Substitutions in an antibody Fv against an SMP-30/Gluconolactonase/LRE-like protein

Our target was the SMP-30/Gluconolactonase/LRE-like region domain-containing protein from a Phycisphaerales bacterium, possibly just one domain of it.

Target sequence: MHDLDFARADPDGTLWLTAWNGLVALREGAQGAWKIDRTIEVDTPARVTRLLGETASAWYLACDPSVVVRAEKR

Starting Fv, with VH and VL each numbered sequentially: VH: EVQLVQSGAEVKKPGESLKISCQAFGYTFTDYIIEWIRQMPGQGLEWIGLIFPGRSKKNYNENFKGQATLSADKSSSTAYLQWSSLKASDTAMYFCARNSFQKSSFLTFDYWGQGTMVTVSS VL: DVVMTQTPLSLPVTPGEPASISCTSGQSVVDSQGDTWLHWYLQKPGQSPKLLIYKASNRASGVPDRFSGSGSGTDFTLKISRVEAEDVGVYFCSQVLYLQRTFGQGTKLEIK

Predicted complex (target, then binder):
Amino acid sequence: MHDLDFARADPDGTLWLTAWNGLVALREGAQGAWKIDRTIEVDTPARVTRLLGETASAWYLACDPSVVVRAEKR
Amino acid sequence: EVQLVQSGAEVKKPGESLKISCQAFGYTFTDYIIEWIRQMPGQGLEWIGLIFPGRSKKNYNENFKGQATLSADKSSSTAYLQWSSLKASDTAMYFCARNSFQKSSFLTFDYWGQGTMVTVSS
Amino acid sequence: DVVMTQTPLSLPVTPGEPASISCTSGQSVVDSQGDTWLHWYLQKPGQSPKLLIYKASNRASGVPDRFSGSGSGTDFTLKISRVEAEDVGVYFCSQVLYLQRTFGQGTKLEIK
Repeated sequence: MHDLDFARADPDGTLWLTAWNGLVALREGAQGAWKIDRTIEVDTPARVTRLLGETASAWYLACDPSVVVRAEKR
Repeated sequence: EVQLVQSGAEVKKPGESLKISCQAFGYTFTDYIIEWIRQMPGQGLEWIGLIFPGRSKKNYNENFKGQATLSADKSSSTAYLQWSSLKASDTAMYFCARNSFQKSSFLTFDYWGQGTMVTVSS
Repeated sequence: DVVMTQTPLSLPVTPGEPASISCTSGQSVVDSQGDTWLHWYLQKPGQSPKLLIYKASNRASGVPDRFSGSGSGTDFTLKISRVEAEDVGVYFCSQVLYLQRTFGQGTKLEIK
């Protein structure tokens, strides 16, 4: 996993990556192979660049050039 | 129209190196992942690795680390696959493909280059 | 690596008859939210592969409704209700749940 840039690493072992249209959560699966755990998709005309934070109900994402997008948790 | 245009066929000898280009048209190059896949004669497909030009990030198939190198030139919207010290068993059709994840969250190879045939023989 | 196993490897079909292709993954290709990361591609003679079915059951744009995908967990099926001459080619299943992408061996569909 050295070649990937992670937005956040959670204590439960989940690694979060920013994708153009949201977030991808990765977890270690069978035999140590990394896999998609889940994805968070946002409807945005702009690239997601950073995970800013979260609440119980939502993710807050930075998008180019200077837009913050709120994505509801599912 | 989205299009990936690859460099032409190559004939190589064992021990030589390879550099294949994949030029992207019809979309913003830095918004999408480019993945490389090869197809050996009469055999299925093998994933080589991926590059995300917009973030300068790469990930490789473990079997090809040390042999394959991925790079991109943002100014020409071109991705490159380099392969060191070719063997006869590296004879294959090499494809670049766009990963749709960045726009559609499907992680599909939605557009493929035409392929570059590489023949390695003594 | 997640091994993807296709059967049959060769599939001769009479035009107008149905065809069925199986793909079995060595591990589940379903994520924690129930999304299935299994896709089907068709490589027609002399062409690059093209997306046919995504996430097990969704037809890609422009794909006729005679193509359908089904399955869950580790067992997946691609069906063609009435094979036409233009359906000739090699069909591949692919998983992208794992970062190490893998493909089935391919099923060559031919007209007999």

Every structure and binding outcome here came from computation, and none from experiment.

1. We began with VH R55V and VL D35K, and the pair was predicted to bind more weakly. VH Arg55 had hydrogen-bonded to the backbone and side chain of target Thr18, despite the like charge of target Arg47 nearby, while VL Asp35 had no lasting contact. Valine's side chain cannot make those bonds, but the variant could not be placed reliably, so that explanation was tentative. The starting design remained the incumbent, our best so far.

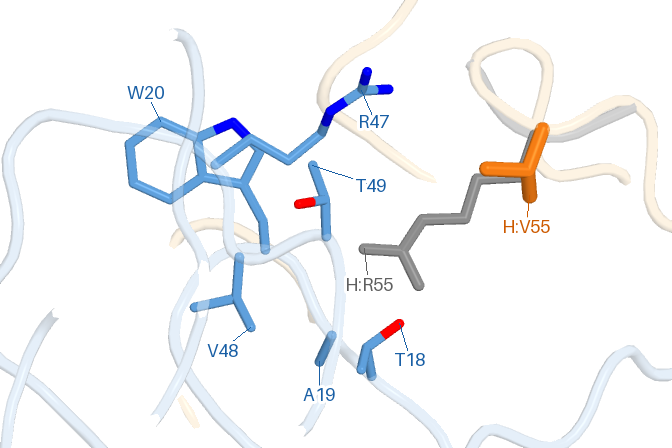
VH R55V, laid onto the earlier pose near target Thr18 and Arg47, with the old side chain gray, the new one orange and target residues blue. In every panel, a dashed line is a polar contact in that particular model; the text follows the consensus of the predictions, so the two can differ.

2. Next came VH T30Y and F101Y, which left predicted binding about the same. VH position 30 only grazed target Arg47 with either side chain. The ring at VH 101 moved from target Ala19 to Trp20 and Asn21, and VH Leu107 lost target Ile36. This looked like an even trade, and neither substitution was kept.

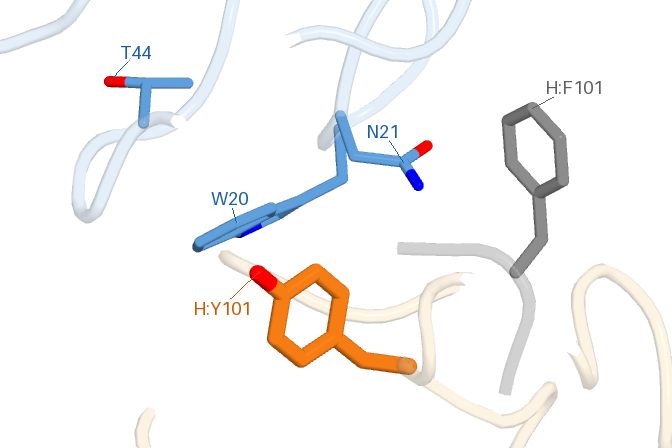
VH F101Y near target Trp20 and Asn21, with the old binder laid onto the new pose.

3. VH K103V with L107M was predicted to stabilize the complex, and both were carried forward. VH Lys103 had merely brushed target Asn21. Valine settled against target Ala19, Asn21, Gly22, Thr39 and Glu41, and its backbone bonded to that of Trp20. VH Met107 gave up leucine's contact with target Ile36, but VH Phe106 took it over, and VH Phe101 gained a backbone bond to target Trp20. A compact, branched residue probably fitted this patch better than a long, charged one, although the two substitutions were never separated.

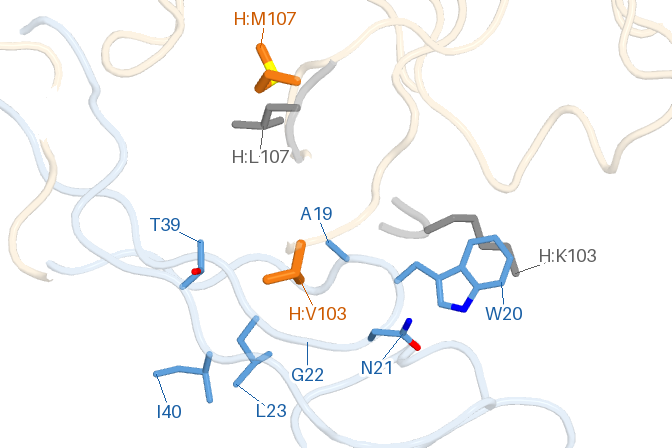
VH K103V and L107M near target Ala19, Asn21, Gly22 and Thr39, with the old binder laid onto the new pose.

4. The calculation was indifferent to the combination of VH K58A, F101L and Q102T with VL V96T. VH Leu101 kept the backbone bond to target Trp20 and leaned on that residue, while VH Thr102 gave up glutamine's contact with it, so the changes may have cancelled. VH position 58 stayed off the target, and VL position 96 still only skimmed target Ile36. The incumbent stood.

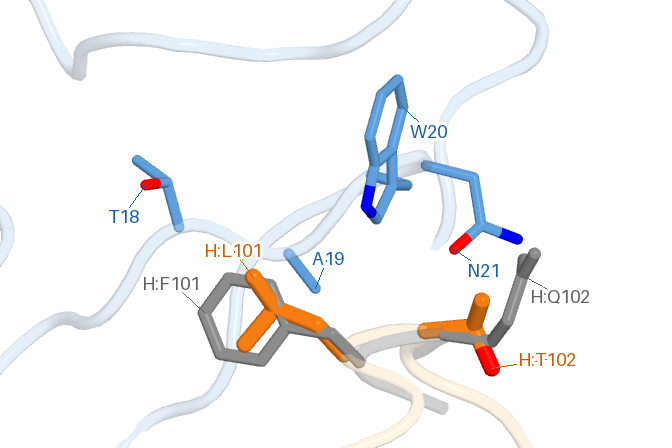
VH F101L and Q102T beside target Ala19, Trp20 and Asn21.

5. Together, VH Y32L and VL S32Y were expected to hurt, and they were dropped. VH Tyr32 had rested against target Trp20, which leucine hardly reached. VL Tyr32 preserved the backbone pairing with target Asp37 but lost serine's additional hydrogen bond to that backbone, presumably because its hydroxyl sat too far out. Either loss could have explained the result.

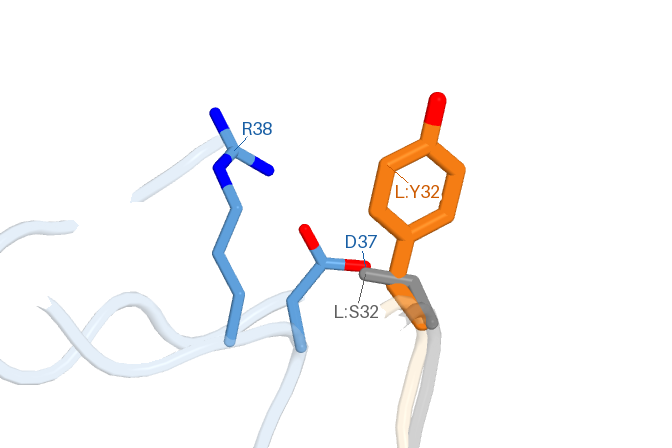
VL S32Y beside target Asp37 and Arg38.

6. With VH R55Y and F101Y, predicted binding held level and the incumbent stayed. VH Arg55 had been only loosely engaged in this incumbent, whereas tyrosine lay against target Phe6 and hydrogen-bonded to Arg47. VH Tyr101 spread across target Thr18, Ala19 and Trp20 and bonded to the Thr18 backbone. Why these added contacts brought no advantage was unclear.

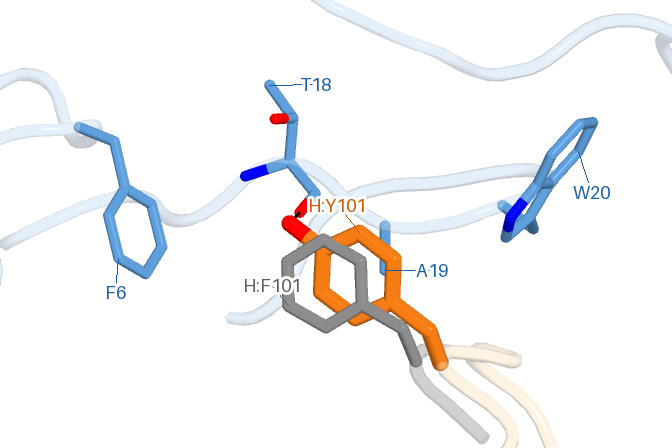
VH F101Y among target Phe6, Thr18, Ala19 and Trp20.

7. This step combined VH F52D, G54Y and Q102R with VL W37Y, and the variant was predicted to bind more tightly, becoming the incumbent. In CDR-H2, VH Tyr54 lay against target Arg47 and hydrogen-bonded to Asp64, where glycine had offered nothing. VH Asp52 brought a negative charge to the edge of target Arg47, which also gained a bond from the VH Thr30 backbone. VH Arg102 added target Asn21 to its Trp20 contact, while VL Tyr37 kept target Ile36 but lost Thr39. Surrounding the target arginine with an aromatic ring and an acid plausibly helped, though no single substitution could claim the credit.

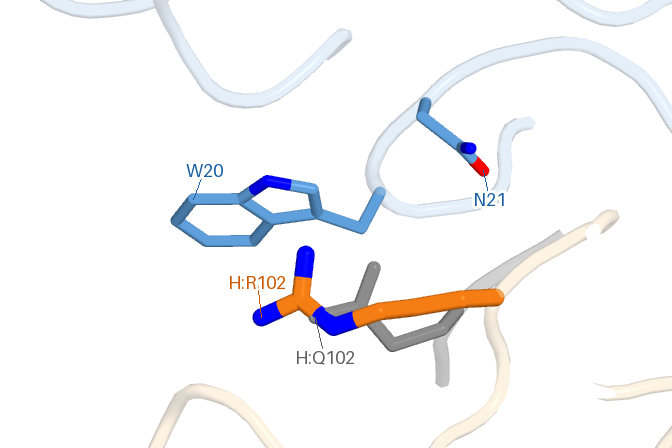
VH Q102R beside target Trp20 and Asn21.

8. VH D52W plus S104N was disfavored by the calculation and set aside. Tryptophan removed the acid near target Arg47 and scarcely reached Thr18, and VH Arg55 lost its hydrogen bond to that threonine. VH position 104 stayed at the margin, near target Glu41. The bulky, uncharged ring seemed the likelier culprit.

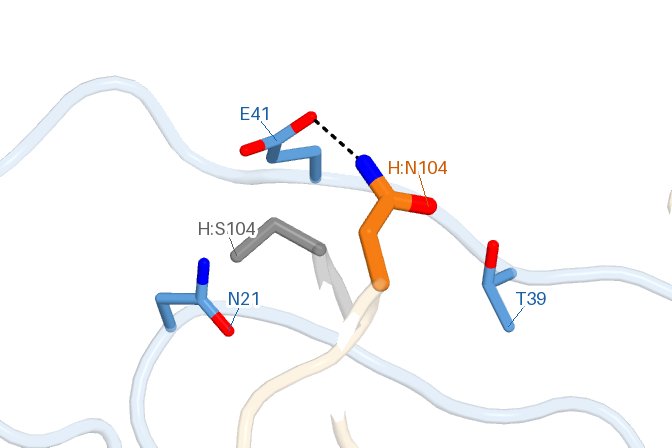
VH S104N near target Asn21, Thr39 and Glu41.

9. VH K58T and F101I made no appreciable difference to predicted binding and were not kept. VH Ile101 exchanged phenylalanine's contact with target Ala19 for packing and a backbone bond at Trp20. Perhaps offsetting that, VH position 58 lost its backbone bond to target Asp3, and VH Tyr54 lost its bond to target Asp64.

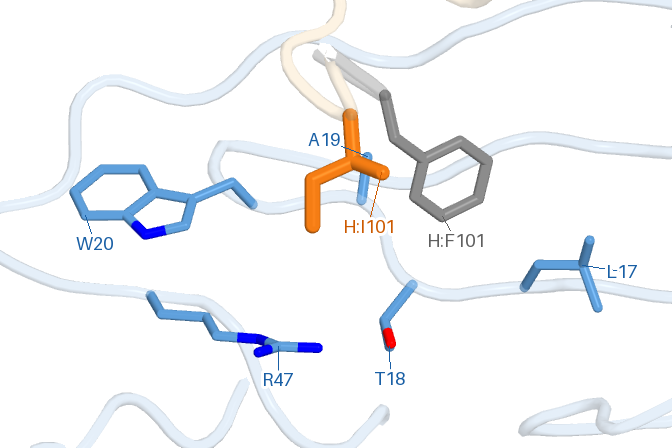
VH F101I near target Thr18, Ala19 and Trp20.

10. We then saw VH D52F, Y54G, F101Y and R102L, a set predicted to destabilize the complex. Restoring the starting residues at VH 52 and 54 removed their contacts with target Arg47 and Asp64. VH Thr30 also released target Arg47, and the salt bridge to target Asp5 passed from VH Arg55 to VH Lys57. VH Tyr101 and Leu102 both touched target Trp20, but apparently could not compensate. The incumbent held.

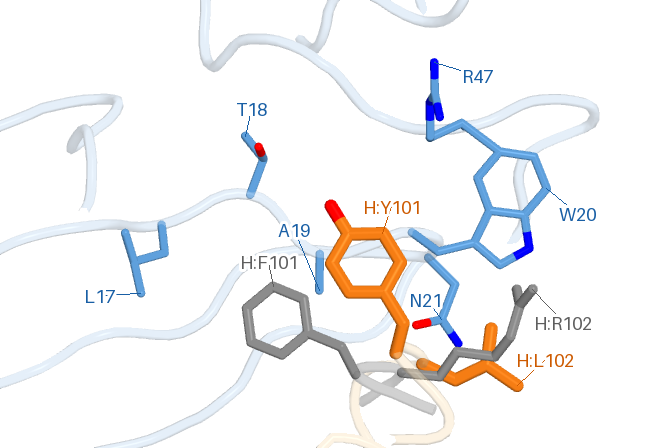
VH F101Y and R102L near target Ala19, Trp20 and Asn21.

11. A variant carrying VH K57V and F101Y with VL L97P and Y98G was predicted to bind far more weakly and was rejected. It had no dependable pose, so we could reason only from the old contacts. In CDR-L3, VL Leu97 had paired its backbone with target Ile36, and VL Tyr98 had covered target Ala33 and Lys35. Proline lacks a backbone amide hydrogen and glycine has no side chain, so this grip may have failed. The contact of VH Lys57 with target Asp5 was also at risk, whereas VH F101Y had been tolerated before.

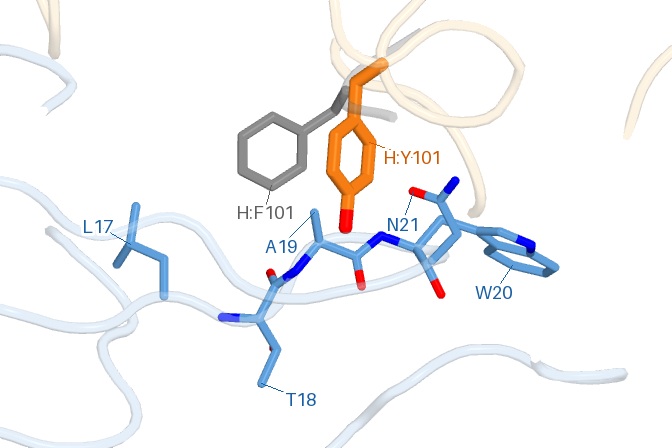
VH F101Y, laid onto the earlier pose near target Thr18, Ala19 and Trp20.

12. VH T30V with VL L97Y was strongly disfavored by the calculation, leaving the incumbent in place. Yet VH Val30 kept the backbone bond to target Arg47. VL Tyr97 retained leucine's contacts with target Lys35 and Ile36, even adding a hydrogen bond to the Ile36 backbone. VL Gln27 did lose target Ala30, but the contacts did not explain so large a decline.

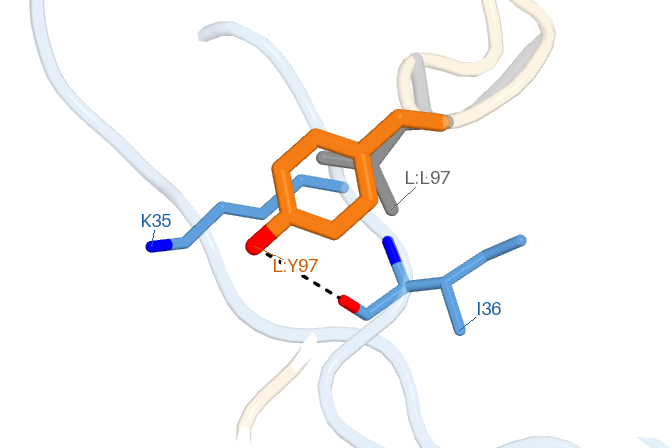
VL L97Y beside target Lys35 and Ile36.

13. In CDR-H3, VH N99G and F101I were expected to help, and both joined the incumbent. VH Ile101 again left target Ala19 for packing and a backbone bond at Trp20. VH Phe106 regained target Val24 and Ile36, although VH Arg55 lost its salt bridge to target Asp5. VH position 99 had no lasting contact before or after. Since F101I had brought no gain alongside K58T in step 9, glycine may have contributed indirectly, by letting the loop settle.

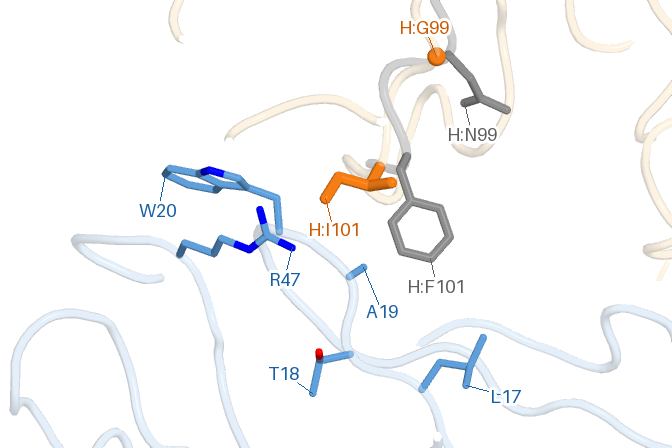
VH F101I and N99G with target Thr18, Ala19 and Trp20.

14. The pairing of VH K58T and VL V96S came out neutral in the calculation and was not adopted. Before and after, VH position 58 only brushed target Asp3, and VL position 96 did the same at target Ile36. Both seemed too peripheral for these substitutions to matter.

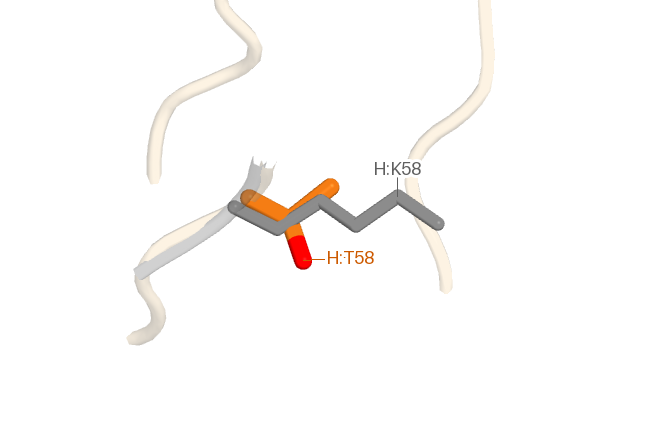
VH K58T, with no target residue close enough to be drawn.

15. VH T30N, D52F and Y54G, together with VL Y37W, were predicted to destabilize the complex and were discarded. In the incumbent, target Arg47 had been held by the VH Thr30 backbone, a salt bridge from VH Asp52 and the ring of VH Tyr54, which also reached target Thr49 and Asp64. All of that disappeared. VH Asp31 picked up a salt bridge to target Arg47, and VL Trp37 regained target Thr39, but these were apparently poor replacements.

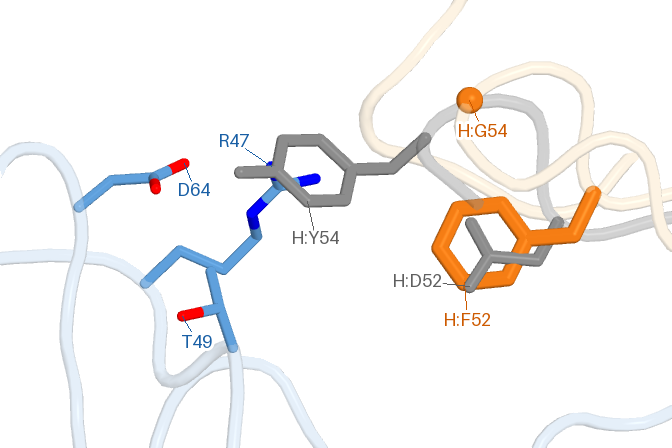
VH Y54G and D52F near target Arg47, Thr49 and Asp64.

16. For VH K58P, I101V and V103P with VL Y98F, the prediction was weaker binding, so the incumbent stayed. VH Val101 kept its backbone bond to target Trp20 but no longer nestled against it. VH Pro103 touched more of the target yet lost the backbone bond to target Asn21. Without a hydroxyl, VL Phe98 lost the bond to the target Ala30 backbone, while VH position 58 remained marginal. Any of these losses could have contributed.

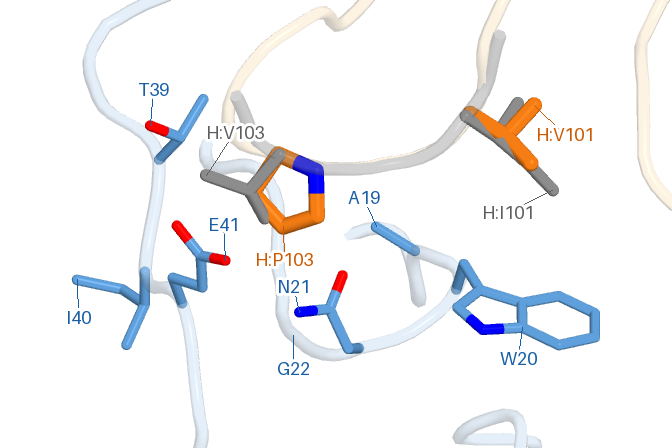
VH V103P and I101V near target Trp20, Asn21, Gly22 and Glu41.

17. VH K58T and T108V were expected neither to help nor to hurt, and neither was kept. VH position 58 still skimmed target Asp3, and VH position 108 stayed clear of the target. VH Val103 gained target Thr39, while VH Tyr54 lost its bond to target Asp64, suggesting, as in step 9, that this bond was dispensable.

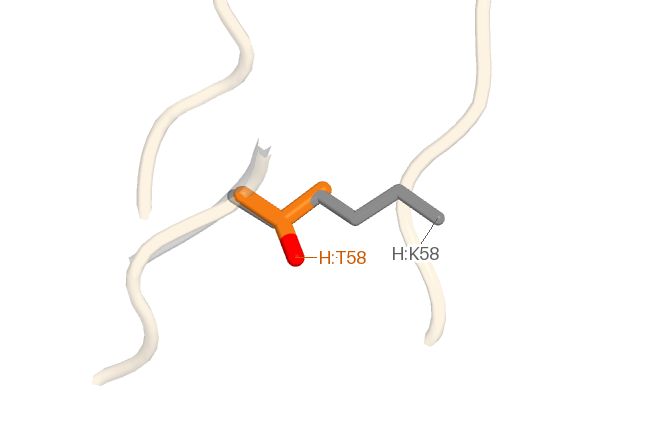
VH K58T, shown with no target residue in range.

18. VH D31I, D52F, R55T and R102L were jointly disfavored by the calculation and dropped. VH Ile31 and Leu102 still lay against target Trp20, but the hydrogen bond from VH Asp31 was gone. VH Phe52 and Thr55 touched target Leu4 and Asp5, respectively, giving up the salt bridge to Arg47 and the bonds to Thr18 and Thr49. VH Thr30 and Tyr54 also let go of target Arg47. Simple packing seemed unable to replace this polar network.

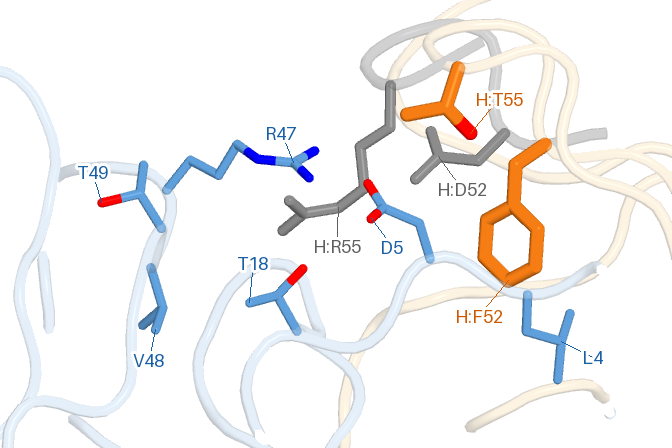
VH R55T and D52F near target Leu4, Asp5, Thr18 and Arg47.

The best design overall was the incumbent from step 13, which was predicted to bind far more tightly than the start and had a confidently modelled interface. It carried VH F52D, G54Y, N99G, F101I, Q102R, K103V and L107M, along with VL W37Y.

Final sequence: VH: EVQLVQSGAEVKKPGESLKISCQAFGYTFTDYIIEWIRQMPGQGLEWIGLIDPYRSKKNYNENFKGQATLSADKSSSTAYLQWSSLKASDTAMYFCARGSIRVSSFMTFDYWGQGTMVTVSS VL: DVVMTQTPLSLPVTPGEPASISCTSGQSVVDSQGDTYLHWYLQKPGQSPKLLIYKASNRASGVPDRFSGSGSGTDFTLKISRVEAEDVGVYFCSQVLYLQRTFGQGTKLEIK

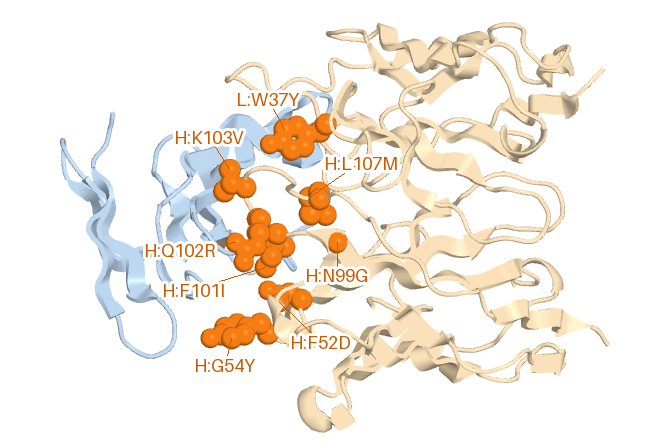
The whole final complex, with the target pale blue, the binder pale orange and the side chains that differ from the start as orange spheres.

So what did this target want? Substitutions always came in groups, so our lessons were inferences. Around target Arg47, the predictions favored an acid at VH 52 and tyrosine at VH 54, supported by the VH Thr30 backbone, with VH Arg55 bonding to target Thr18 and Thr49. At target Trp20 and Asn21, they favored branched hydrophobic residues, VH Ile101 and Val103, with backbones free to hydrogen-bond and glycine nearby at VH 99. VH Asp31 and Arg102 also met target Trp20, and the ring of VH Phe106 covered target Ala19, Val24 and Ile36.

Along the target strand from Trp34 to Asp37, the favored design paired backbones through a small VL Ser32 and aliphatic VL Leu97 and Leu99, with VL Tyr98 supplying both a ring and a hydroxyl. Varying VH 58 or VL 96 offered little. The predictions argued against combinations that put an aromatic residue at VH 52, removed the ring at VH 54, placed proline at VH 103 or enlarged VL Ser32, and most strongly against those that replaced VL Leu97 with proline or tyrosine.